The target is a DUF3168 domain-containing protein.

Target sequence: MTIQSEVRAPLATALAGVTASVYQSPPETIIAPACVIVSDSPYMESTLINGAVTKVKINFIISAVVAYNNNAGALDGLEQLCIQILGAMPAGYVVGVVERPTIMNVGTGSFLMSDISVSTYYTQENN

Starting antibody Fv, numbered sequentially along each chain: VH: QVQLQESGPGLVKPSETLSLTCTVSGFSVSKNYWHWVRQAPGKGLEWLGVIFSTGKTIYNTPFTSRLTISVDTSKNQFSLKLSSVTAADTAVYYCARADPTYFDHWGQGTLVTVSS VL: EIVLTQSPDFQSVTPKEKVTITCRASQSIYSNVHWYQQKPDQSPKLLIKHASTLLSGIPSRFSGSGSGTDFTLTINSLEAEDAATYYCQQGEELPFTFGQGTKLEIK

Co-folded model of the target and the binder:
């Protein structure tokens, strides 16, 4: 059992239902609209460790990203994507805050993005 | 407890549209991930597609031009339509729920035969 | 598309013996493999999720192992009721895919 198989891949599959490209890690090139799963800081927090069981809280940021062409539609598009992401979270996830929208410029293009804090728990038996 | 039940005609003529409905009880169809899987007689399982709570669908590549999956939240149902069927589409059709990468609930399956 | 290849396609087995079914993926799927049992005229039943996690209500004679590309379903002491077809399924990416199946019969 691995965090990729039990946490990241299921999250990416659940998010495949939003109207955006889903990335399990930051890609070299983002095609907007996009939903990017990023490790948060701290990434893991120990909650229970004993000889038989390791349990950690795993923290992610889901970055909602839309194209920004200096129009009011970009904010509405970002808001709709954020709502879709919140509604798509799998069972066992705790949703934190949606951060303020920010503008990111890459090359000749601009993006509008918001970070959404989410977390879940992962348990592995130590045998 | 969650239960899924397929319904629809068991016989469809070639070139026509196969149409099935899955009735969900014990859980809201507007949540989770709803799939169709089929099994030709004596053959293995073949994944057809999924519909998400947003209404977005993802179909297996061979079916992208012929397959439509839709949801009816008022009846707590989701549906399959497969157009231009041939004898190769004869199969048992299952509806299933994923969580989200494995299928934890399946319908009983319904045989659909494509024959003149 | 991720192809899953099961081995063997068919096996005739004596009761109380150990049975091993393998599933090989065309690329790494980490531990994102799930095993189903399908008895004649029945829908599939989930036995094992995430390579090794046994579902509630499944007999402890069933176990799963492996990671990466090579996975194994084991039945440690076969019972007559275990005669069925077994499928592996990958959940790493859409489209989900199944192995071709392994049919077990009792000698």
């Amino acid at each position: 059992m691995t965090i990729q198989s039990e946490v990241r891949a299921p999250l990416a599959t659940a998010l495949a239902g939003v109207t955006a490209s889903v990335y399990q890690s930051p890609p070299e090139t983002i095609i907007a609209p996009a939903c990017v799963i990023v490790s948060d800081s701290p990434y893991m927090e120990s909650t229970l460790i004993n000889g038989a069981v390791t349990k950690v809280k795993i923290n992610f940021i889901i970055s909602a990203v839309v194209a920004y062409n200096n129009n009011a539609g970009a904010l509405d598009g970002l808001e709709q994507l954020c709502i879709q992401i919140l509604g798509a979270m799998p069972a066992g996830y705790v949703v934190g805050v949606v951060e303020r929208p920010t503008i990111m410029n890459v090359g000749t293009g601009s993006f509008l993005m918001s970070d959404i804090s989410v977390s879940t728990y992962y348990t592995q038996e130590n045998n | 407890q969650v239960q899924l039940q397929e319904s629809g005609p068991g016989l469809v003529k070639p070139s026509e549209t196969l149409s099935l409905t899955c009735t969900v009880s014990g859980f809201s169809v507007s949540k989770n991930y709803w799939h169709w899987v089929r099994q030709a007689p004596g053959k293995g399982l073949e994944w057809l597609g999924v519909i998400f709570s947003t209404g977005k669908t993802i179909y297996n590549t061979p079916f992208t031009s012929r397959l439509t999956i839709s949801v009816d939240t008022s009846k707590n149902q989701f549906s399959l339509k497969l157009s231009s069927v041939t004898a190769a589409d004869t199969a048992v059709y299952y509806c299933a729920r994923a969580d989200p990468t494995y299928f934890d609930h399946w319908g009983q399956g319904t045989l659909v035969t494509v024959s003149s | 598309e991720i192809v899953l290849t099961q081995s063997p396609d068919f096996q005739s087995v004596t009761p109380k013996e150990k049975v091993t079914i393998t599933c090989r993926a065309s690329q790494s799927i980490y531990s994102n493999v799930h095993w189903y049992q399908q008895k004649p005229d029945q829908s599939p039943k989930l036995l094992i999720k995430h390579a090794s996690t046994l579902l509630s209500g499944i007999p402890s004679r069933f176990s799963g192992s492996g990671s990466g590309t090579d996975f194994t379903l084991t039945i440690n002491s076969l019972e007559a009721e275990d005669a069925a077809t077994y499928y592996c399924q990958q959940g790493e990416e859409l489209p989900f895919t199944f192995g071709q199946g392994t049919k077990l019969e009792i000698k």

All structures and binding effects here are predicted by computer, not measured in a lab.

Problem: VH F52, in CDR-H2, rests against target A16 and G17. What does VH F52V do?

Solution: Predicted affinity falls sharply, and the starting design remains the current lead. The variant cannot be placed reliably on the target. Alanine and glycine offer a shallow surface, which a broad ring probably covers better than a short, branched valine.

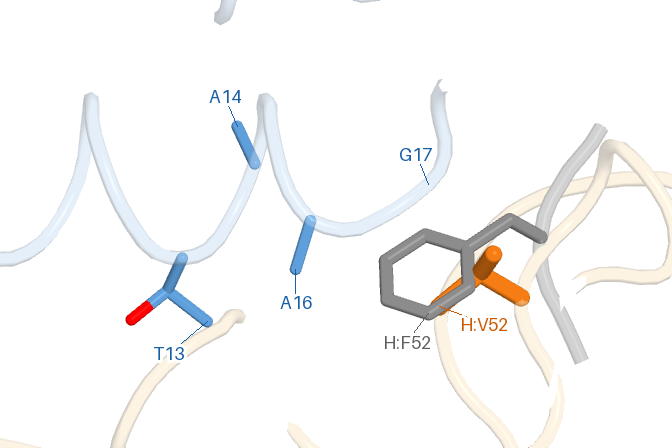
VH F52V near target T13, A14, A16 and G17, with the old side chain gray, the new one orange and target residues blue. These views use one predicted model apiece and draw its polar contacts as dashes; the text follows the consensus of the predictions, so the two can differ.

Problem: VL G91, in CDR-L3, only grazes target T13. How does VL G91H fare?

Solution: Predicted affinity rises, making this the current lead. The histidine sits against target S5, plausibly filling space that glycine leaves empty. Nearby hydrogen bonds shift too: VL N32 gains one to target Q4, VL H50 to the target S5 backbone and VL T53 to target E6, while VL E92 loses its bond to target Q4.

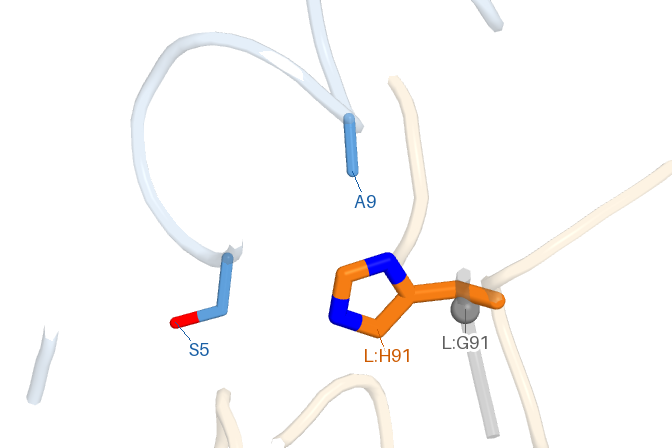
VL G91H beside target S5 and A9.

Problem: VH T54 touches target G17 and hydrogen-bonds to its backbone, while VH P100, in CDR-H3, contacts target P10 and A14. What happens with VH T54L + VH P100I?

Solution: The pair is predicted to stabilize the complex, and both mutations join the current lead. Leucine trades the hydrogen bond for contact with target Q84 and A88. Isoleucine keeps target P10 and A14 and adds T13 and P90. Burying more nonpolar surface is the likely benefit, though neither mutation can be credited alone.

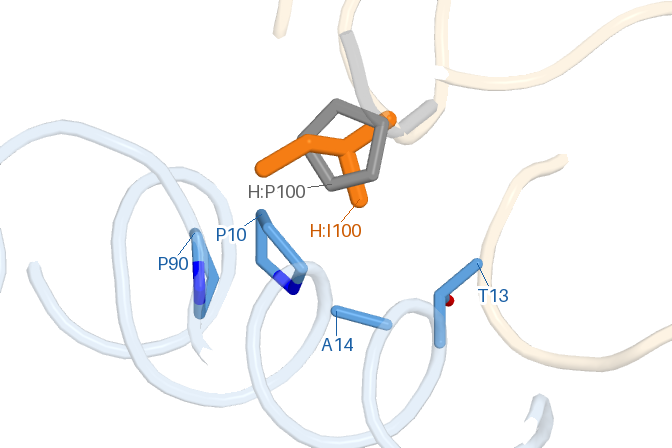
VH P100I among target P10, T13, A14 and P90.

Problem: VH L54 now leans on target Q84 and A88. What is the effect of VH L54V?

Solution: This variant is expected to be a weaker binder, so leucine stays. Valine merely brushes target G17. It is also hydrophobic, but seems too short to reach the helix bearing target Q84 and A88.

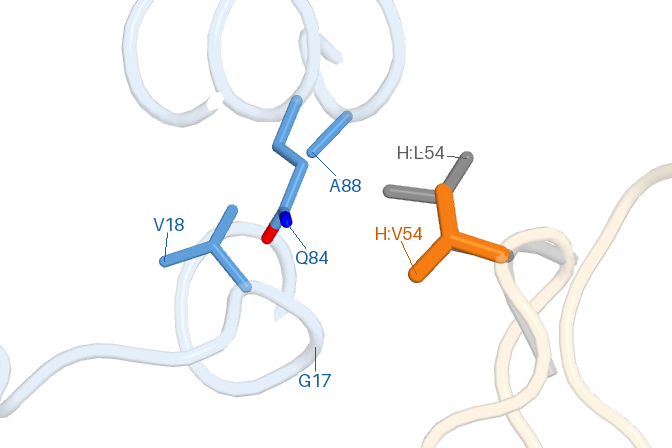
VH L54V with target G17, V18, Q84 and A88.

Problem: VL E92 makes only glancing contact with target Q4 and Q24. What comes of VL E92S?

Solution: By the model, the variant is more likely to bind, and it becomes the current lead. Serine just skims target Q24, so the contacts don't explain the gain. One possibility is that it removes a charge that had no good partner.

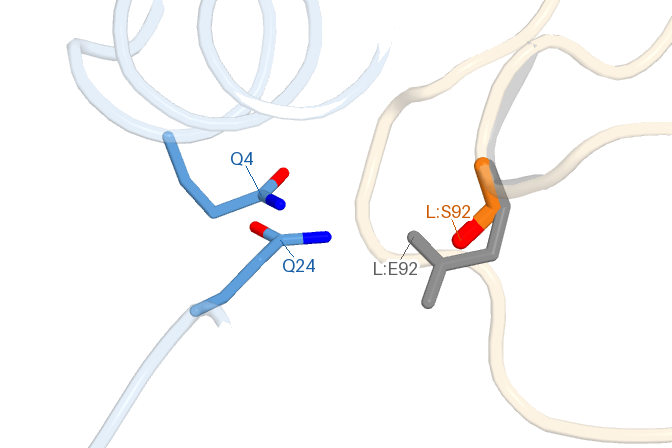
VL E92S near target Q4 and Q24.

Problem: VL H91 lies against target S5. How does VL H91G change things?

Solution: Restoring glycine is predicted to destabilize the complex greatly, and histidine is kept. Glycine only grazes target A9 and T13, and VL F96 loses its contact with target T13. The histidine may therefore both touch the target and help position the rest of CDR-L3.

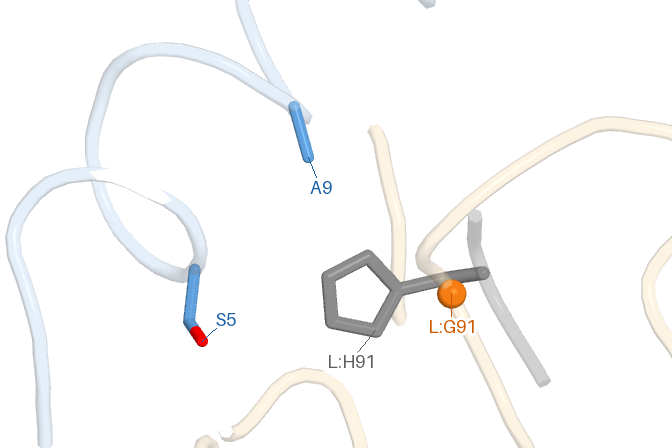
VL H91G beside target S5 and A9.

Problem: VH I100 covers target P10, T13, A14 and P90, and VL H91 meets target S5. What about VH I100P + VL H91S?

Solution: Predicted affinity falls steeply, and neither mutation is kept. Proline retains only target P10 and T13, serine scarcely reaches target T13, and VL F96 again loses hold of that residue. The echo of VL H91G suggests serine is also too small, but the two mutations' effects cannot be separated.

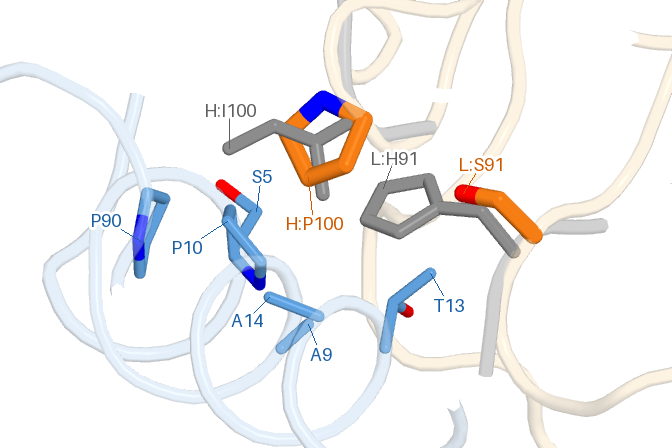
VH I100P + VL H91S with target S5, A9, P10, T13, A14 and P90.

Problem: VL S31, in CDR-L1, lightly brushes target T2, Q4 and S5. What does VL S31Q do?

Solution: Predicted affinity is about the same, so the current lead stands. Glutamine makes similarly faint contact with target M1, T2 and S5. The tip of the target chain probably offers little for a longer side chain to grip.

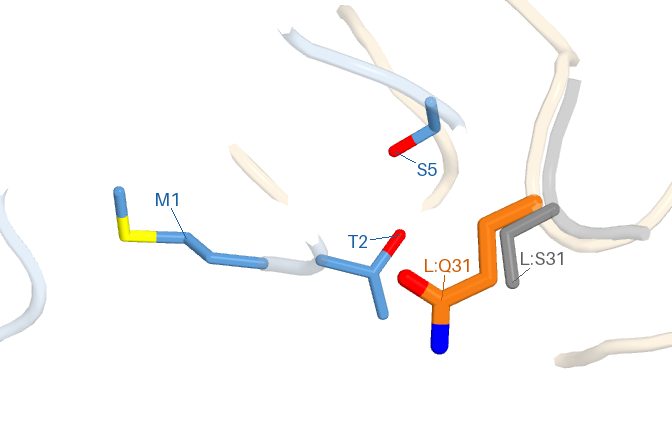
VL S31Q near target M1, T2 and S5.

Problem: In the current lead, VH F52 spans target A14, A16 and G17. How does VH F52V fare in this setting?

Solution: Once more the variant is far less likely to bind, by the model, and is dropped. No dependable bound structure emerges, suggesting that the gains elsewhere cannot replace this ring.

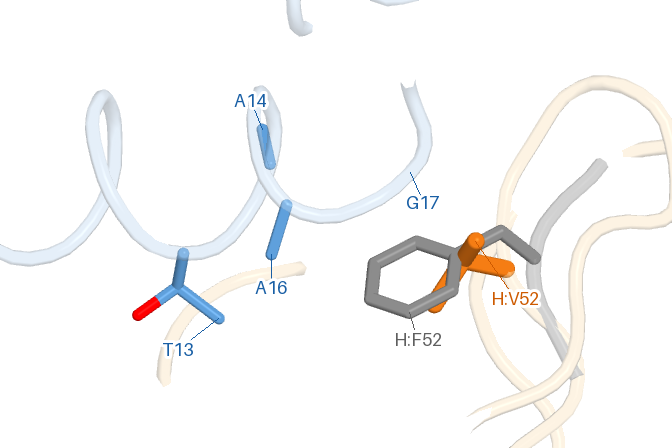
VH F52V laid onto the current lead's pose, with target T13, A14, A16 and G17.

Problem: VL F96, in CDR-L3, presses against target T13. What follows from VL F96S?

Solution: A much weaker binder is expected, so phenylalanine stays. The variant's position on the target is too uncertain to read contacts from. A small, polar serine presumably cannot cover the threonine as the ring does.

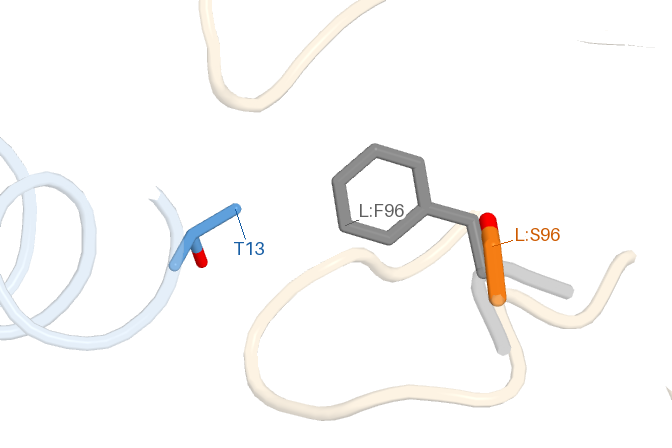
VL F96S beside target T13.

Problem: VH L54 contacts target Q84, G87 and A88. What does VH L54V do now that VL S92 is in place?

Solution: Predicted affinity falls again, and the current lead is unchanged. Valine is left with a faint touch on target G17, supporting the idea that reach matters here.

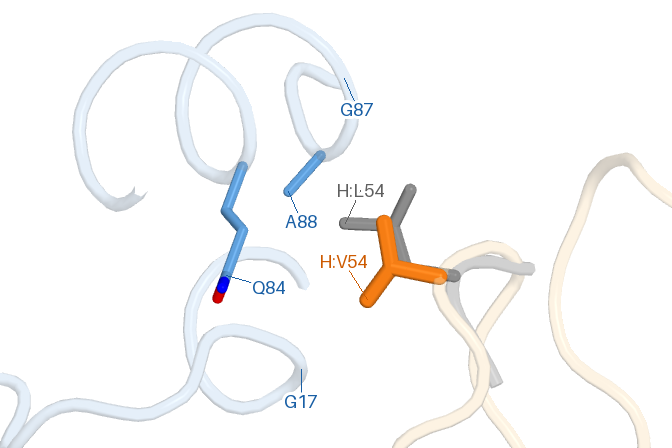
VH L54V with target G17, Q84, G87 and A88.

Problem: VL S92 just skims target Q24. How does VL S92T compare?

Solution: The variant is about as likely to bind, by the model, and serine is retained. Threonine makes the same marginal contact, so either small, neutral side chain seems to fit.

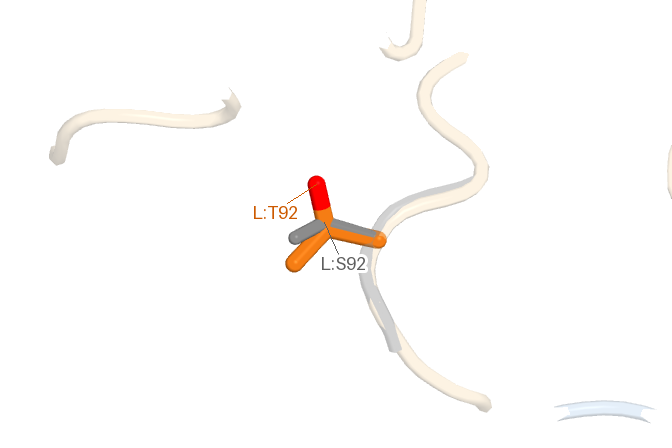
VL S92T, with no target residue close enough to be drawn.

Problem: VH Y33, in CDR-H1, rests on target A14. What happens with VH Y33N?

Solution: Predicted affinity hardly moves, and the current lead keeps its tyrosine. Asparagine makes no lasting contact with the target. This ring may be dispensable because VH F52 and VH I100 also cover target A14.

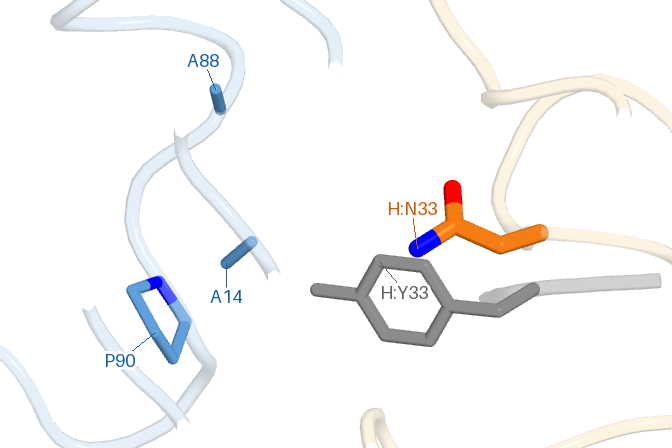
VH Y33N near target A14, A88 and P90.

Problem: VL S92 grazes target Q24, and VL F96 sits against target T13. What is the result of VL S92E + VL F96T?

Solution: Together they are predicted to destabilize the complex severely, and both are discarded. Glutamate hydrogen-bonds to target Q4, and VL S31 gains a backbone hydrogen bond with target S5, but the new threonine finds no steady contact. Meanwhile VH I100 loses target A14, VH T101 loses target T13, and VL N32 loses its bond to target Q4. Earlier variants suggest both mutations contribute, with the missing ring perhaps costing more.

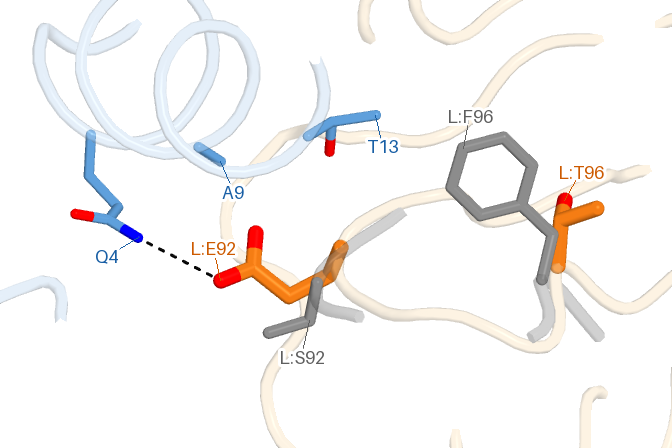
VL S92E + VL F96T with target Q4, A9 and T13.

Problem: VL H50, in CDR-L2, touches target S5 and E6 and hydrogen-bonds to the S5 backbone. What does VL H50R do?

Solution: Predicted affinity falls a long way, so histidine stays. Arginine preserves those interactions and adds a salt bridge to target E6, so the contacts don't explain the loss. Confining a long, charged side chain and stripping away its water may cost more than the bridge repays.

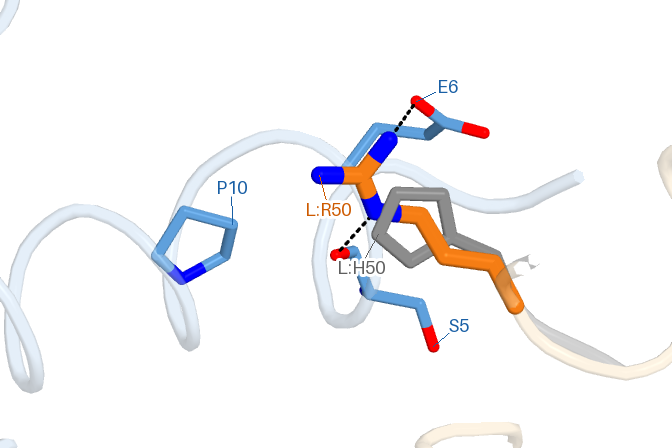
VL H50R beside target S5, E6 and P10.

The best design overall carries VH T54L + VH P100I + VL G91H + VL E92S. It is expected to be a far stronger binder than the starting antibody, and its interface is modelled with confidence.

Final sequence: VH: QVQLQESGPGLVKPSETLSLTCTVSGFSVSKNYWHWVRQAPGKGLEWLGVIFSLGKTIYNTPFTSRLTISVDTSKNQFSLKLSSVTAADTAVYYCARADITYFDHWGQGTLVTVSS VL: EIVLTQSPDFQSVTPKEKVTITCRASQSIYSNVHWYQQKPDQSPKLLIKHASTLLSGIPSRFSGSGSGTDFTLTINSLEAEDAATYYCQQHSELPFTFGQGTKLEIK

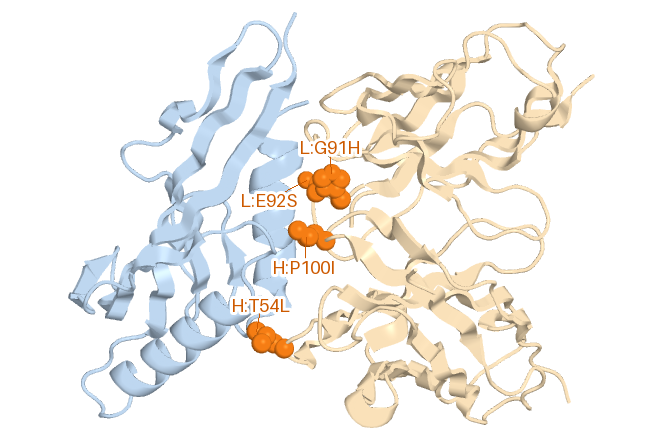
The whole final complex, with the target pale blue, the binder pale orange and side chains that differ from the start as orange spheres.

The predictions favor a binder that covers the target's small helical residues with large side chains. That means aromatic rings at VH 52, over target A14, A16 and G17, and at VL 96, over target T13. It also means a hydrophobic residue with leucine's reach at VH 54, for target Q84, G87 and A88. Isoleucine at VH 100 appears to suit the patch around target P10 and P90, though it is never tested alone.

Around target S5 and E6, the predictions favor histidines at VL 50 and VL 91, with a small, neutral residue at nearby VL 92. VH K56 hydrogen-bonds to the backbone of target A16 and V18, VH T101 meets target P10 and T13, and VL Y30 and VL N32 engage target Q4, but no variant tests these positions. VH 33 and VL 31 each tolerate the one substitution tried.

By the model, the changes to avoid are shrinking VH 52, VH 54, VL 91 or VL 96, and placing glutamate at VL 92 or arginine at VL 50, even when a new hydrogen bond or salt bridge is on offer.